Fitting an antibody Fv to a DUF2513 protein

This site asks a binder to deal with opposite charges, polar groups and greasy side chains all at once. Basic residues on a helix lie near a run of acidic ones, with strands and loops offering a glutamine, a tryptophan and a few small hydrophobic residues. Covering such a surface strips water from its polar groups, which then need new partners. The target is a DUF2513 domain-containing protein from Oceanithermus sp., and the binder is an antibody Fv.

Target sequence: MELDWELFNSILKRVESMPPGDWLQLDDPLEVEHALLLRDGGLVELLDVSTHDGKAVVIKRLTLQGHNYLNHIRNETVYRKLKEYVAQSGGRFAFDVILALAKKYALGLMS

Starting Fv: VH: EVQLVQSGPELKKPGASVKVSCKASGYTFTLSPMNWVRQAPGQGLEWMGWIYALLDSPTYADDFKGRFVFSLDTSVSTAYLQISSLKAEDTAVYYCERLLFGRNWGQGTLVTVSS VL: DIQVTQSPSSLSASVGDRVTITCITSTDIFSWFNWYQQKPGKVPKLLISGASRLKPGVPSRFSGSGSGTDFTLTISSLQPEDVATYYCLQDFSTPWTFGQGTKVEIK

The two are predicted to dock like this:
């Protein structure tokens, strides 16, 4: 399965839009796999509610790291530079590298 | 096989109450939220909200805060929609919909409110 | 609340025609967008989730496109069994919002 950077961002934005006390439920296979990777990367807290009948997750909230990442990519210049990096990678990127680059590009704009 | 079987049609007078049931089978009831969707005769679909056993309270769309109450009886895998102080504009088909593990709809329950 | 404006409200087309239905949202919802089909007297059926992902068992003549605020459902070659009302749904933010519906008929 190839990673979809825009799907990562879409899930994070969807979680950010939740009112307090709501959780995001996902059962689309592509969305579930990306959500589990976001949890592994420390960007969301989730509950894996999968059974032998199907895979599903419930995302409770963004972590501080998740909020920080979204704040970095909210800057249009940072977003565009990351988009260029992802395109040059041919869709083969490590999300840890994306997080590091988002911070780097954001700091570069401050100087 | 997943099934959502709703209670039969109801004919009510204004001011009465009704309780629509949605009995689920074929999956682990508590692990999926249950949506409620309204469709007035000849009209479009309207999201009412959901109830989820893993959360403390249901979520209601603004137009459905007050007279509309979602509840669960997990011992019989059944979701309920109760409508109090019925009004003529409450005349509609009410659907339950399972959100996770595939989208499955109940067959709908027609509630008719007329004087 | 996120407003969803669906057009047209109805259309009439011949078998084999390409049919296009459009929904526009009041704010950027990325791809948190769904298309439902409701045949007369039947319960709604989810055709497309995530703006473009066809659900299992849905014929390949159905496709969805768009992101942000503009979304399109396309039927590449209309068939008699496609006579239905089609609804879009945003599920980006509660309350979830359906479009008003598009009634598709055969000439």
């Amino acid at each position: 399965m190839e990673l979809d950077w825009e799907l990562f961002n879409s899930i994070l934005k969807r979680v950010e839009s939740m009112p307090p006390g709501d959780w995001l439920q996902l059962d689309d296979p592509l969305e579930v796999e990306h959500a589990l990777l976001l949890r592994d990367g420390g960007l969301v807290e989730l509950l894996d509610v999968s059974t032998h009948d199907g895979k599903a997750v419930v995302i409770k909230r963004l972590t501080l790291q998740g909020h920080n990442y979204l704040n970095h990519i909210r800057n249009e210049t940072v977003y565009r530079k990351l988009k260029e990096y992802v395109a040059q990678s041919g869709g083969r990127f490590a999300f840890d590298v994306i997080l590091a680059l988002a911070k780097k590009y954001a700091l570069g704009l401050m100087s | 096989e997943v099934q959502l079987v709703q209670s039969g049609p109801e004919l009510k007078k204004p001011g009465a109450s009704v309780k629509v049931s949605c009995k689920a089978s074929g999956y682990t009831f508590t692990l999926s939220p249950m949506n409620w969707v309204r469709q007035a005769p000849g009209q479009g679909l309207e999201w009412m909200g959901w109830i989820y056993a893993l959360l403390d309270s249901p979520t209601y769309a603004d137009d459905f805060k007050g007279r509309f109450v979602f509840s669960l009886d997990t011992s019989v895998s059944t979701a309920y929609l109760q409508i109090s102080s019925l009004k003529a504009e409450d005349t509609a088909v009410y659907y339950c919909e399972r959100l996770l593990f595939g989208r499955n709809w109940g067959q709908g329950t027609l509630v008719t409110v007329s004087s | 609340d996120i407003q969803v404006t669906q057009s047209p409200s109805s259309l009439s087309a011949s078998v084999g025609d390409r049919v296009t239905i459009t929904c526009i949202t009041s704010t950027d919802i990325f791809s948190w967008f769904n298309w439902y089909q409701q045949k007369p007297g039947k319960v709604p059926k989810l055709l497309i989730s995530g703006a473009s992902r066809l659900k299992p068992g849905v014929p390949s003549r159905f496709s969805g496109s768009g992101s942000g605020t503009d979304f399109t459902l396309t039927i590449s070659s209309l068939q008699p069994e496609d006579v239905a009302t089609y609804y879009c749904l945003q599920d980006f933010s509660t309350p979830w919002t359906f479009g008003q519906g598009t009634k598709v008929e055969i000439k």

All structures and outcomes here come from computation, and none from measurement. Numbering is sequential along each chain. Binder residues carry a VH or VL label, and unlabelled residues belong to the target.

In the starting model, VL Trp32 and VL Phe92 rest on the helix around Arg14, and VL Arg53 pairs with Asp28 and Glu31. VH CDR3 runs along Gln25 to Asp27, while VH CDR2 covers Trp23, Gln25 and Val58. This design begins as the running best, and each mutant is made from whichever design holds that place.

If VH Y52F is made, binding is predicted to be far poorer. VH Tyr52 packs against Gln25 and Val58, whereas the mutant finds no reliable docked position. Only a hydroxyl is removed, which suggests that a wholly nonpolar ring suits this spot badly, although the tyrosine shows no hydrogen bond to the target that would explain the drop. The replacement is discarded.

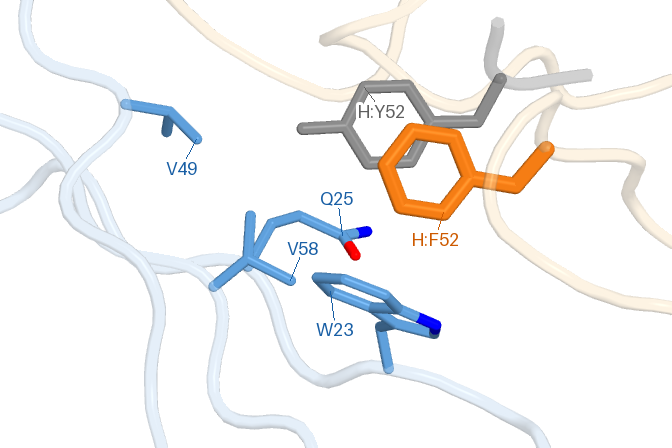
VH Y52F beside target Trp23, Gln25, Val49 and Val58, with the old side chain gray, the new one orange and target residues blue. Throughout, dashed lines are the polar contacts of just the one model drawn; only those that persist from model to model count as bonds in the text.

The VH L100Y + VH G102E + VL R53Q mutant shows far poorer predicted binding, with no dependable placement. Beforehand, VH Leu100 lies along Gln25 to Asp27, the VH Gly102 backbone hydrogen-bonds to Asp27, and VL Arg53 forms its salt bridges. Adding an acid while removing a base plausibly hurts beside this acidic patch, but the replacements cannot be judged separately. None is kept.

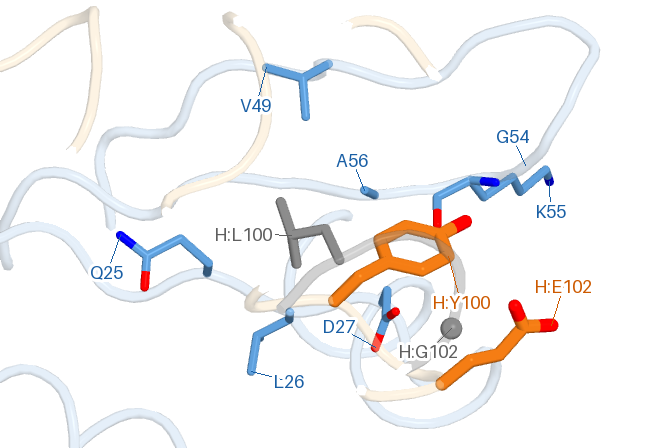
VH L100Y + VH G102E, laid onto the earlier pose, near target Gln25, Leu26 and Asp27.

Predicted binding by the VH L31K + VL F30Y mutant surpasses that of the running best. VH Leu31 only grazes Val49 and Thr51, while the longer, polar lysine packs on Thr51 and hydrogen-bonds to the Ser50 backbone. VL Tyr30 rests on Lys13 as the phenylalanine did. Elsewhere, VH Arg98 gains a salt bridge to Asp53, VH Tyr52 shifts from Gln25 to Trp23, and VH Gly102 loses its bond to Asp27. The lysine makes the more visible change, but neither replacement is tested alone. Both pass into the new running best.

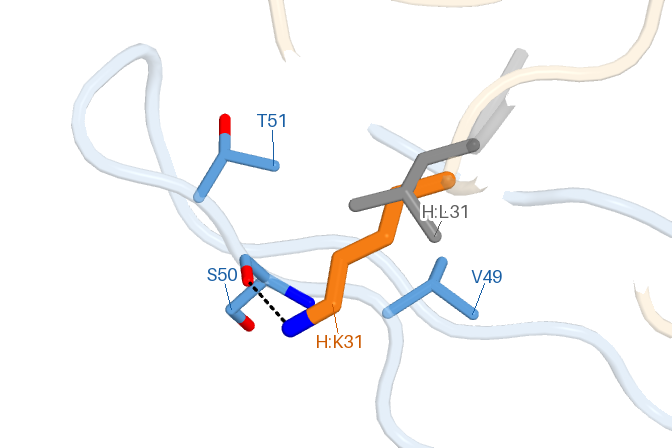
VH L31K beside target Val49, Ser50 and Thr51.

With VH L100K + VL Y30S + VL D91E, the modelled hold on the target loosens greatly, and no convincing complex forms. The replacements put a charge where leucine packs on Gln25 and Asp27, remove the ring against Lys13, and lengthen a residue whose backbone bonds to Arg14. Any of these could be responsible, and all are dropped.

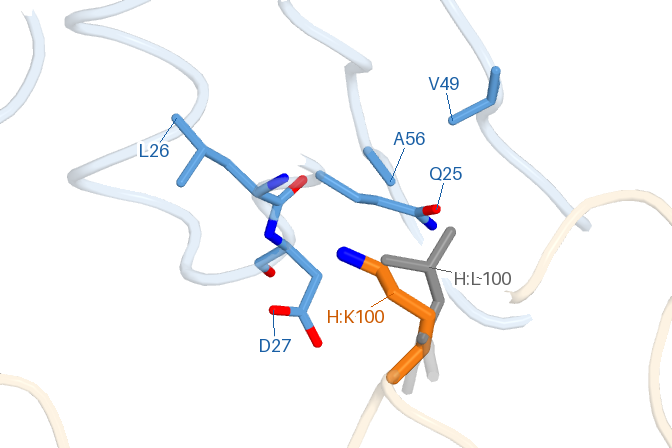
VH L100K near target Gln25, Leu26 and Asp27.

Per the model, binding after VH Y52L + VL F92W moves sharply downward, leaving no trustworthy pose. VH Tyr52 had covered Trp23 and Val58, and leucine is another wholly nonpolar substitute. VL Phe92 had fitted against Lys13, Arg14 and Ser17, with backbone bonds that a larger ring might displace. The running best stands.

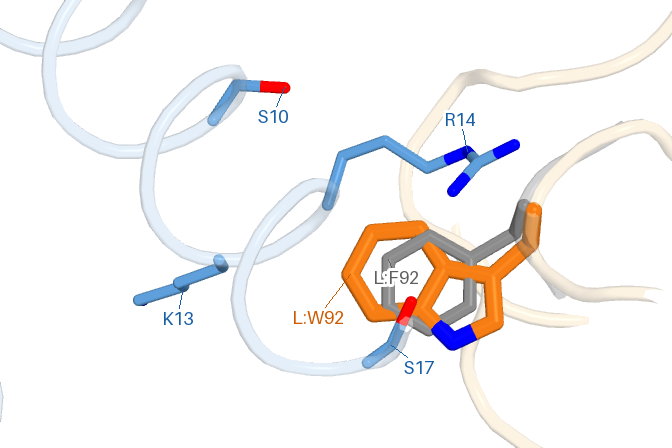
VL F92W beside target Ser10, Lys13, Arg14 and Ser17.

After VH L54V + VH L100T + VL S93Q, the complex is predicted to hold about as before. VH Thr100 keeps the leucine's packing on Gln25 and Asp27, so a smaller, polar side chain seems acceptable there. VH Val54 gives up a faint touch on Val49, and VL Gln93 turns a marginal contact with Ser17 into a hydrogen bond to its backbone. VH Tyr52 gains a bond to Gln25, but VH Lys31 loses its own to Ser50. The changes may cancel, and the mutant is not adopted.

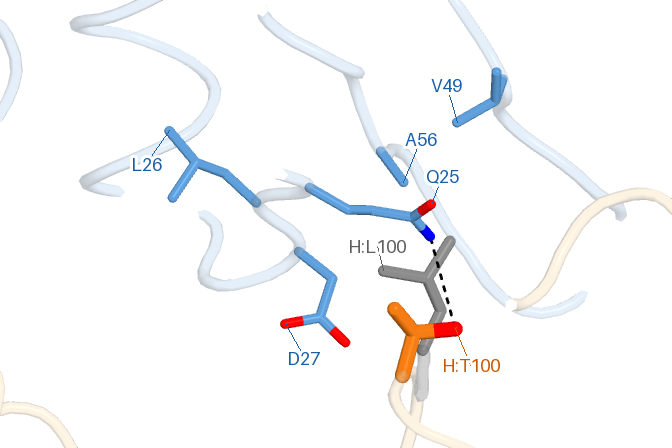
VH L100T near target Gln25, Leu26 and Asp27.

If VH Y52F + VL W32R is made, binding is expected to be poorer. VH Phe52 keeps Trp23 and Val58 and adds Val49. VL Trp32, however, had hydrogen-bonded to Ser10 and spread over Ile11, Arg14, Leu24 and Leu26, while arginine touches only the like-charged Arg14. Neighboring VL contacts with Lys13, Arg14 and Glu31 also go. Losing the broad ring probably costs something, though VH Y52F has already fared badly alone. Neither is kept.

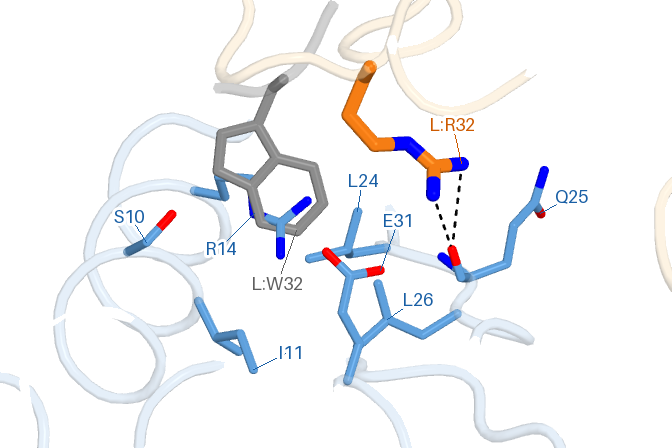
VL W32R among target Ser10, Ile11, Arg14, Leu24 and Leu26.

The VH Y52N mutant shows better predicted binding. Asparagine gives up the tyrosine's packing on Trp23 and Val58 and merely brushes Gln25. Meanwhile VH Leu99 settles onto Gln25 and VL Trp32 reaches Glu31, although the bond from VH Lys31 to Ser50 disappears. A small polar residue may let its neighbors seat better without placing a bare hydrocarbon beside Gln25. This becomes the running best.

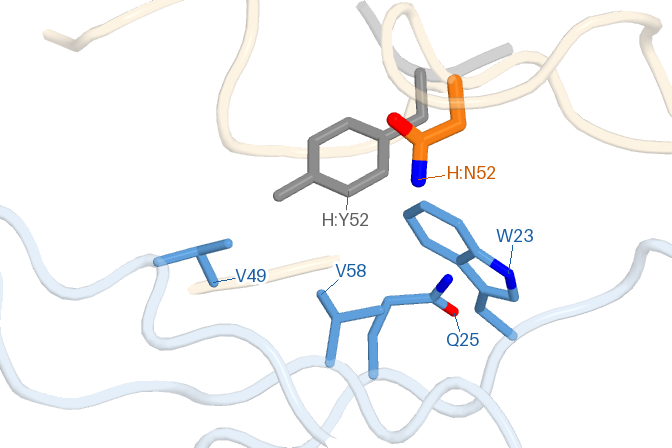
VH Y52N near target Trp23, Gln25, Val49 and Val58.

Predicted binding by the VH F101S + VL F92R mutant trails far behind that of the running best, with no settled docking. VH Phe101 had lain against Asp27 and the loop from Asp53 to Ala56, an area too broad for serine to cover. VL Arg92 would bring positive charge toward Lys13 and Arg14. Either could explain the loss, and both are rejected.

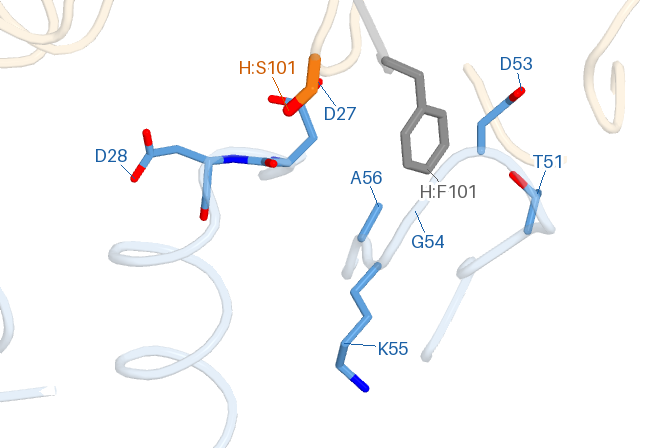
VH F101S, laid onto the earlier pose, near target Asp27 and the loop from Asp53 to Ala56.

With VH L54Y + VH L100Y, the computed hold on the target is essentially unchanged. VH position 54 trades packing on Trp23 for Val49, Val58 and a hydrogen bond to Gln25. VH Tyr100 keeps Asp27 but leaves Gln25, as does VH Leu99, and VH Phe101 slides from Asp53 and Gly54 toward Asp28 and Pro29. Tyrosine can therefore fit at VH position 100, and may not have caused the earlier collapse. The running best is retained.

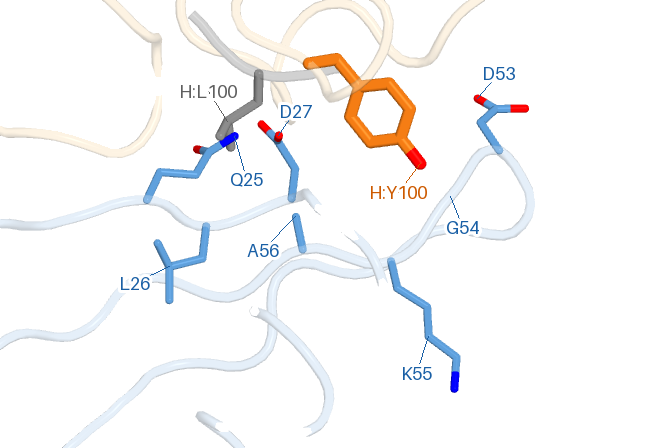
VH L100Y near target Gln25, Leu26, Asp27 and Ala56.

Per the model, binding after VH N52W moves downward. Tryptophan packs on Gln25 and Val58, touching more than asparagine does, but VH Leu99 loses Gln25 and the salt bridge from VH Arg98 to Asp53 breaks. Bulk here appears to come at the expense of CDR3, so the asparagine stays.

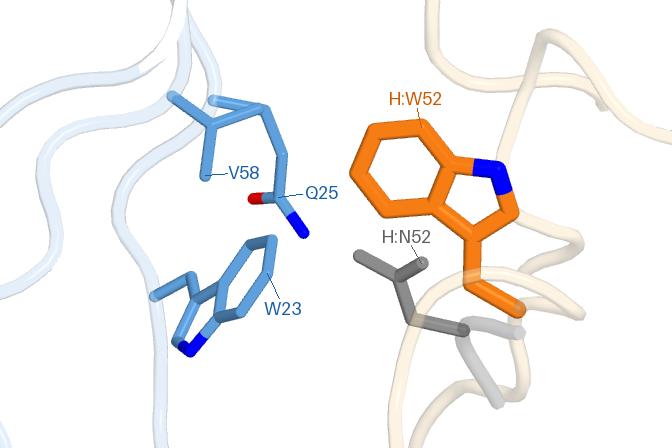
VH N52W beside target Trp23, Gln25 and Val58.

After VH L99P + VH R103N + VL S93T, the modelled complex is about as strong as before. Proline loses the leucine's contact with Gln25, and VH position 103 makes no lasting contact in either form. VL Thr93 hydrogen-bonds to the Ser17 backbone, where serine only skimmed the helix. The VH Lys31 backbone also gains a bond to Gln25, while VL Arg53 packs less on Glu31. Gains and losses seem to balance, and nothing is carried forward.

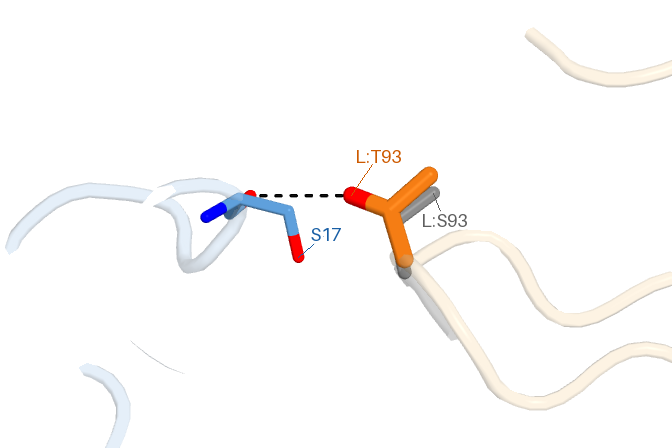
VL S93T beside target Ser17.

If VL R53Y is made, binding is likely to be far poorer. Arginine packs against Asp28 and Glu31 and forms salt bridges with both, whereas tyrosine makes no lasting contact. VL Trp32 also loses Glu31, and a restored bond from VH Lys31 to Ser50 does not compensate. As a lone replacement, this is good evidence that the acidic pair favors a positive partner. The arginine remains.

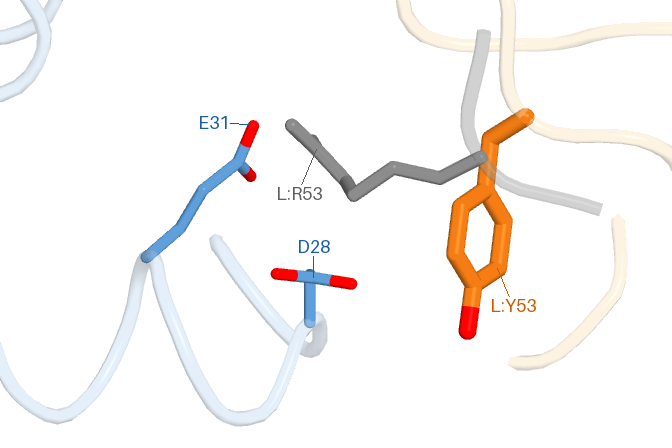
VL R53Y near target Asp28 and Glu31.

The VH L55A + VH F101E mutant shows far poorer predicted binding and cannot be placed with confidence. Alanine shortens the side chain that packs on Trp23, and glutamate puts a negative charge where the ring lay between Asp27 and Asp53. Lost packing and repulsion are both plausible causes. The mutant is set aside.

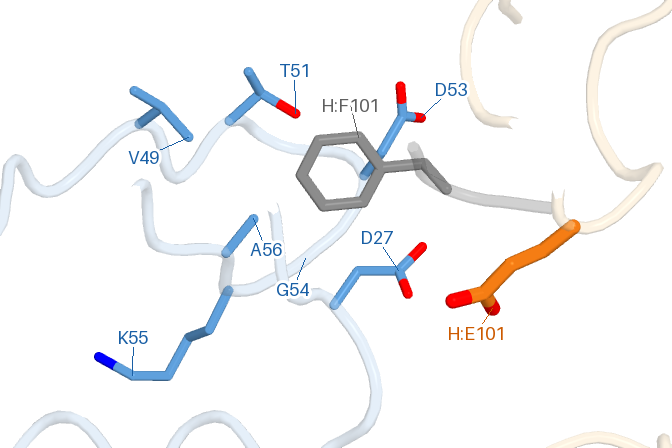
VH F101E, laid onto the earlier pose, near target Asp27, Asp53 and Ala56.

Predicted binding by the VH T30I + VL F33L + VL S93T mutant exceeds that of the running best. VL Thr93 again bonds to the Ser17 backbone and now packs on that residue, while the other replaced positions have no steady target contact before or after. VH Trp50 gains Met18, VH Thr59 packs on Asp22, and VL Asp91 forms a salt bridge with Arg14, although hydrogen bonds from VL Trp32 to Ser10 and from VL Phe92 to Arg14 are lost. The threonine brought no net gain in its earlier combination, so the other replacements may contribute indirectly. All three are kept.

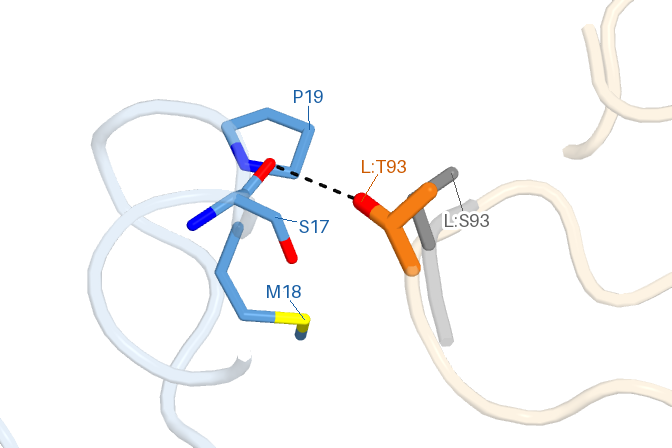
VL S93T near target Ser17, Met18 and Pro19.

That mutant is the overall best, carrying VH T30I + VH L31K + VH Y52N + VL F30Y + VL F33L + VL S93T. It is predicted to bind far better than the starting design, with moderate confidence in the modelled interface.

Final Fv: VH: EVQLVQSGPELKKPGASVKVSCKASGYTFIKSPMNWVRQAPGQGLEWMGWINALLDSPTYADDFKGRFVFSLDTSVSTAYLQISSLKAEDTAVYYCERLLFGRNWGQGTLVTVSS VL: DIQVTQSPSSLSASVGDRVTITCITSTDIYSWLNWYQQKPGKVPKLLISGASRLKPGVPSRFSGSGSGTDFTLTISSLQPEDVATYYCLQDFTTPWTFGQGTKVEIK

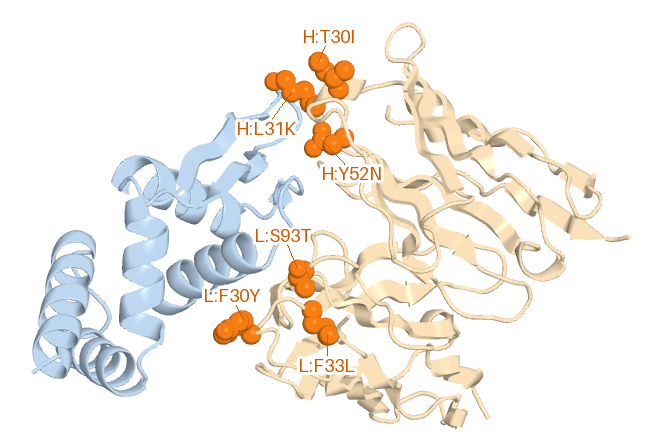
The whole final complex, with the target pale blue, the binder pale orange and side chains that differ from the start as orange spheres.

The predictions favor a binder that answers each patch in kind. The clearest preferences are arginine at VL position 53, facing Asp28 and Glu31, and a small polar residue at VH position 52, near Gln25. On the helix, the favored design sets VL Trp32 against Ser10, Ile11 and Arg14, aromatic rings at VL positions 30 and 92 against Lys13, VL Asp91 against Arg14, and VL Thr93 against Ser17. It also keeps VH Leu55 on Trp23, VH Lys31 by Val49, and VH Phe101 between Asp27 and Ala56. Support for these choices is less direct, since they change only in combination. VH positions 54 and 100 appear more forgiving.

The predictions argue against bulky hydrophobic replacements at VH position 52 and against removing the positive charge at VL position 53. More tentatively, they disfavor stripping away the aromatic contacts, adding acids near Asp27, or adding bases near Arg14.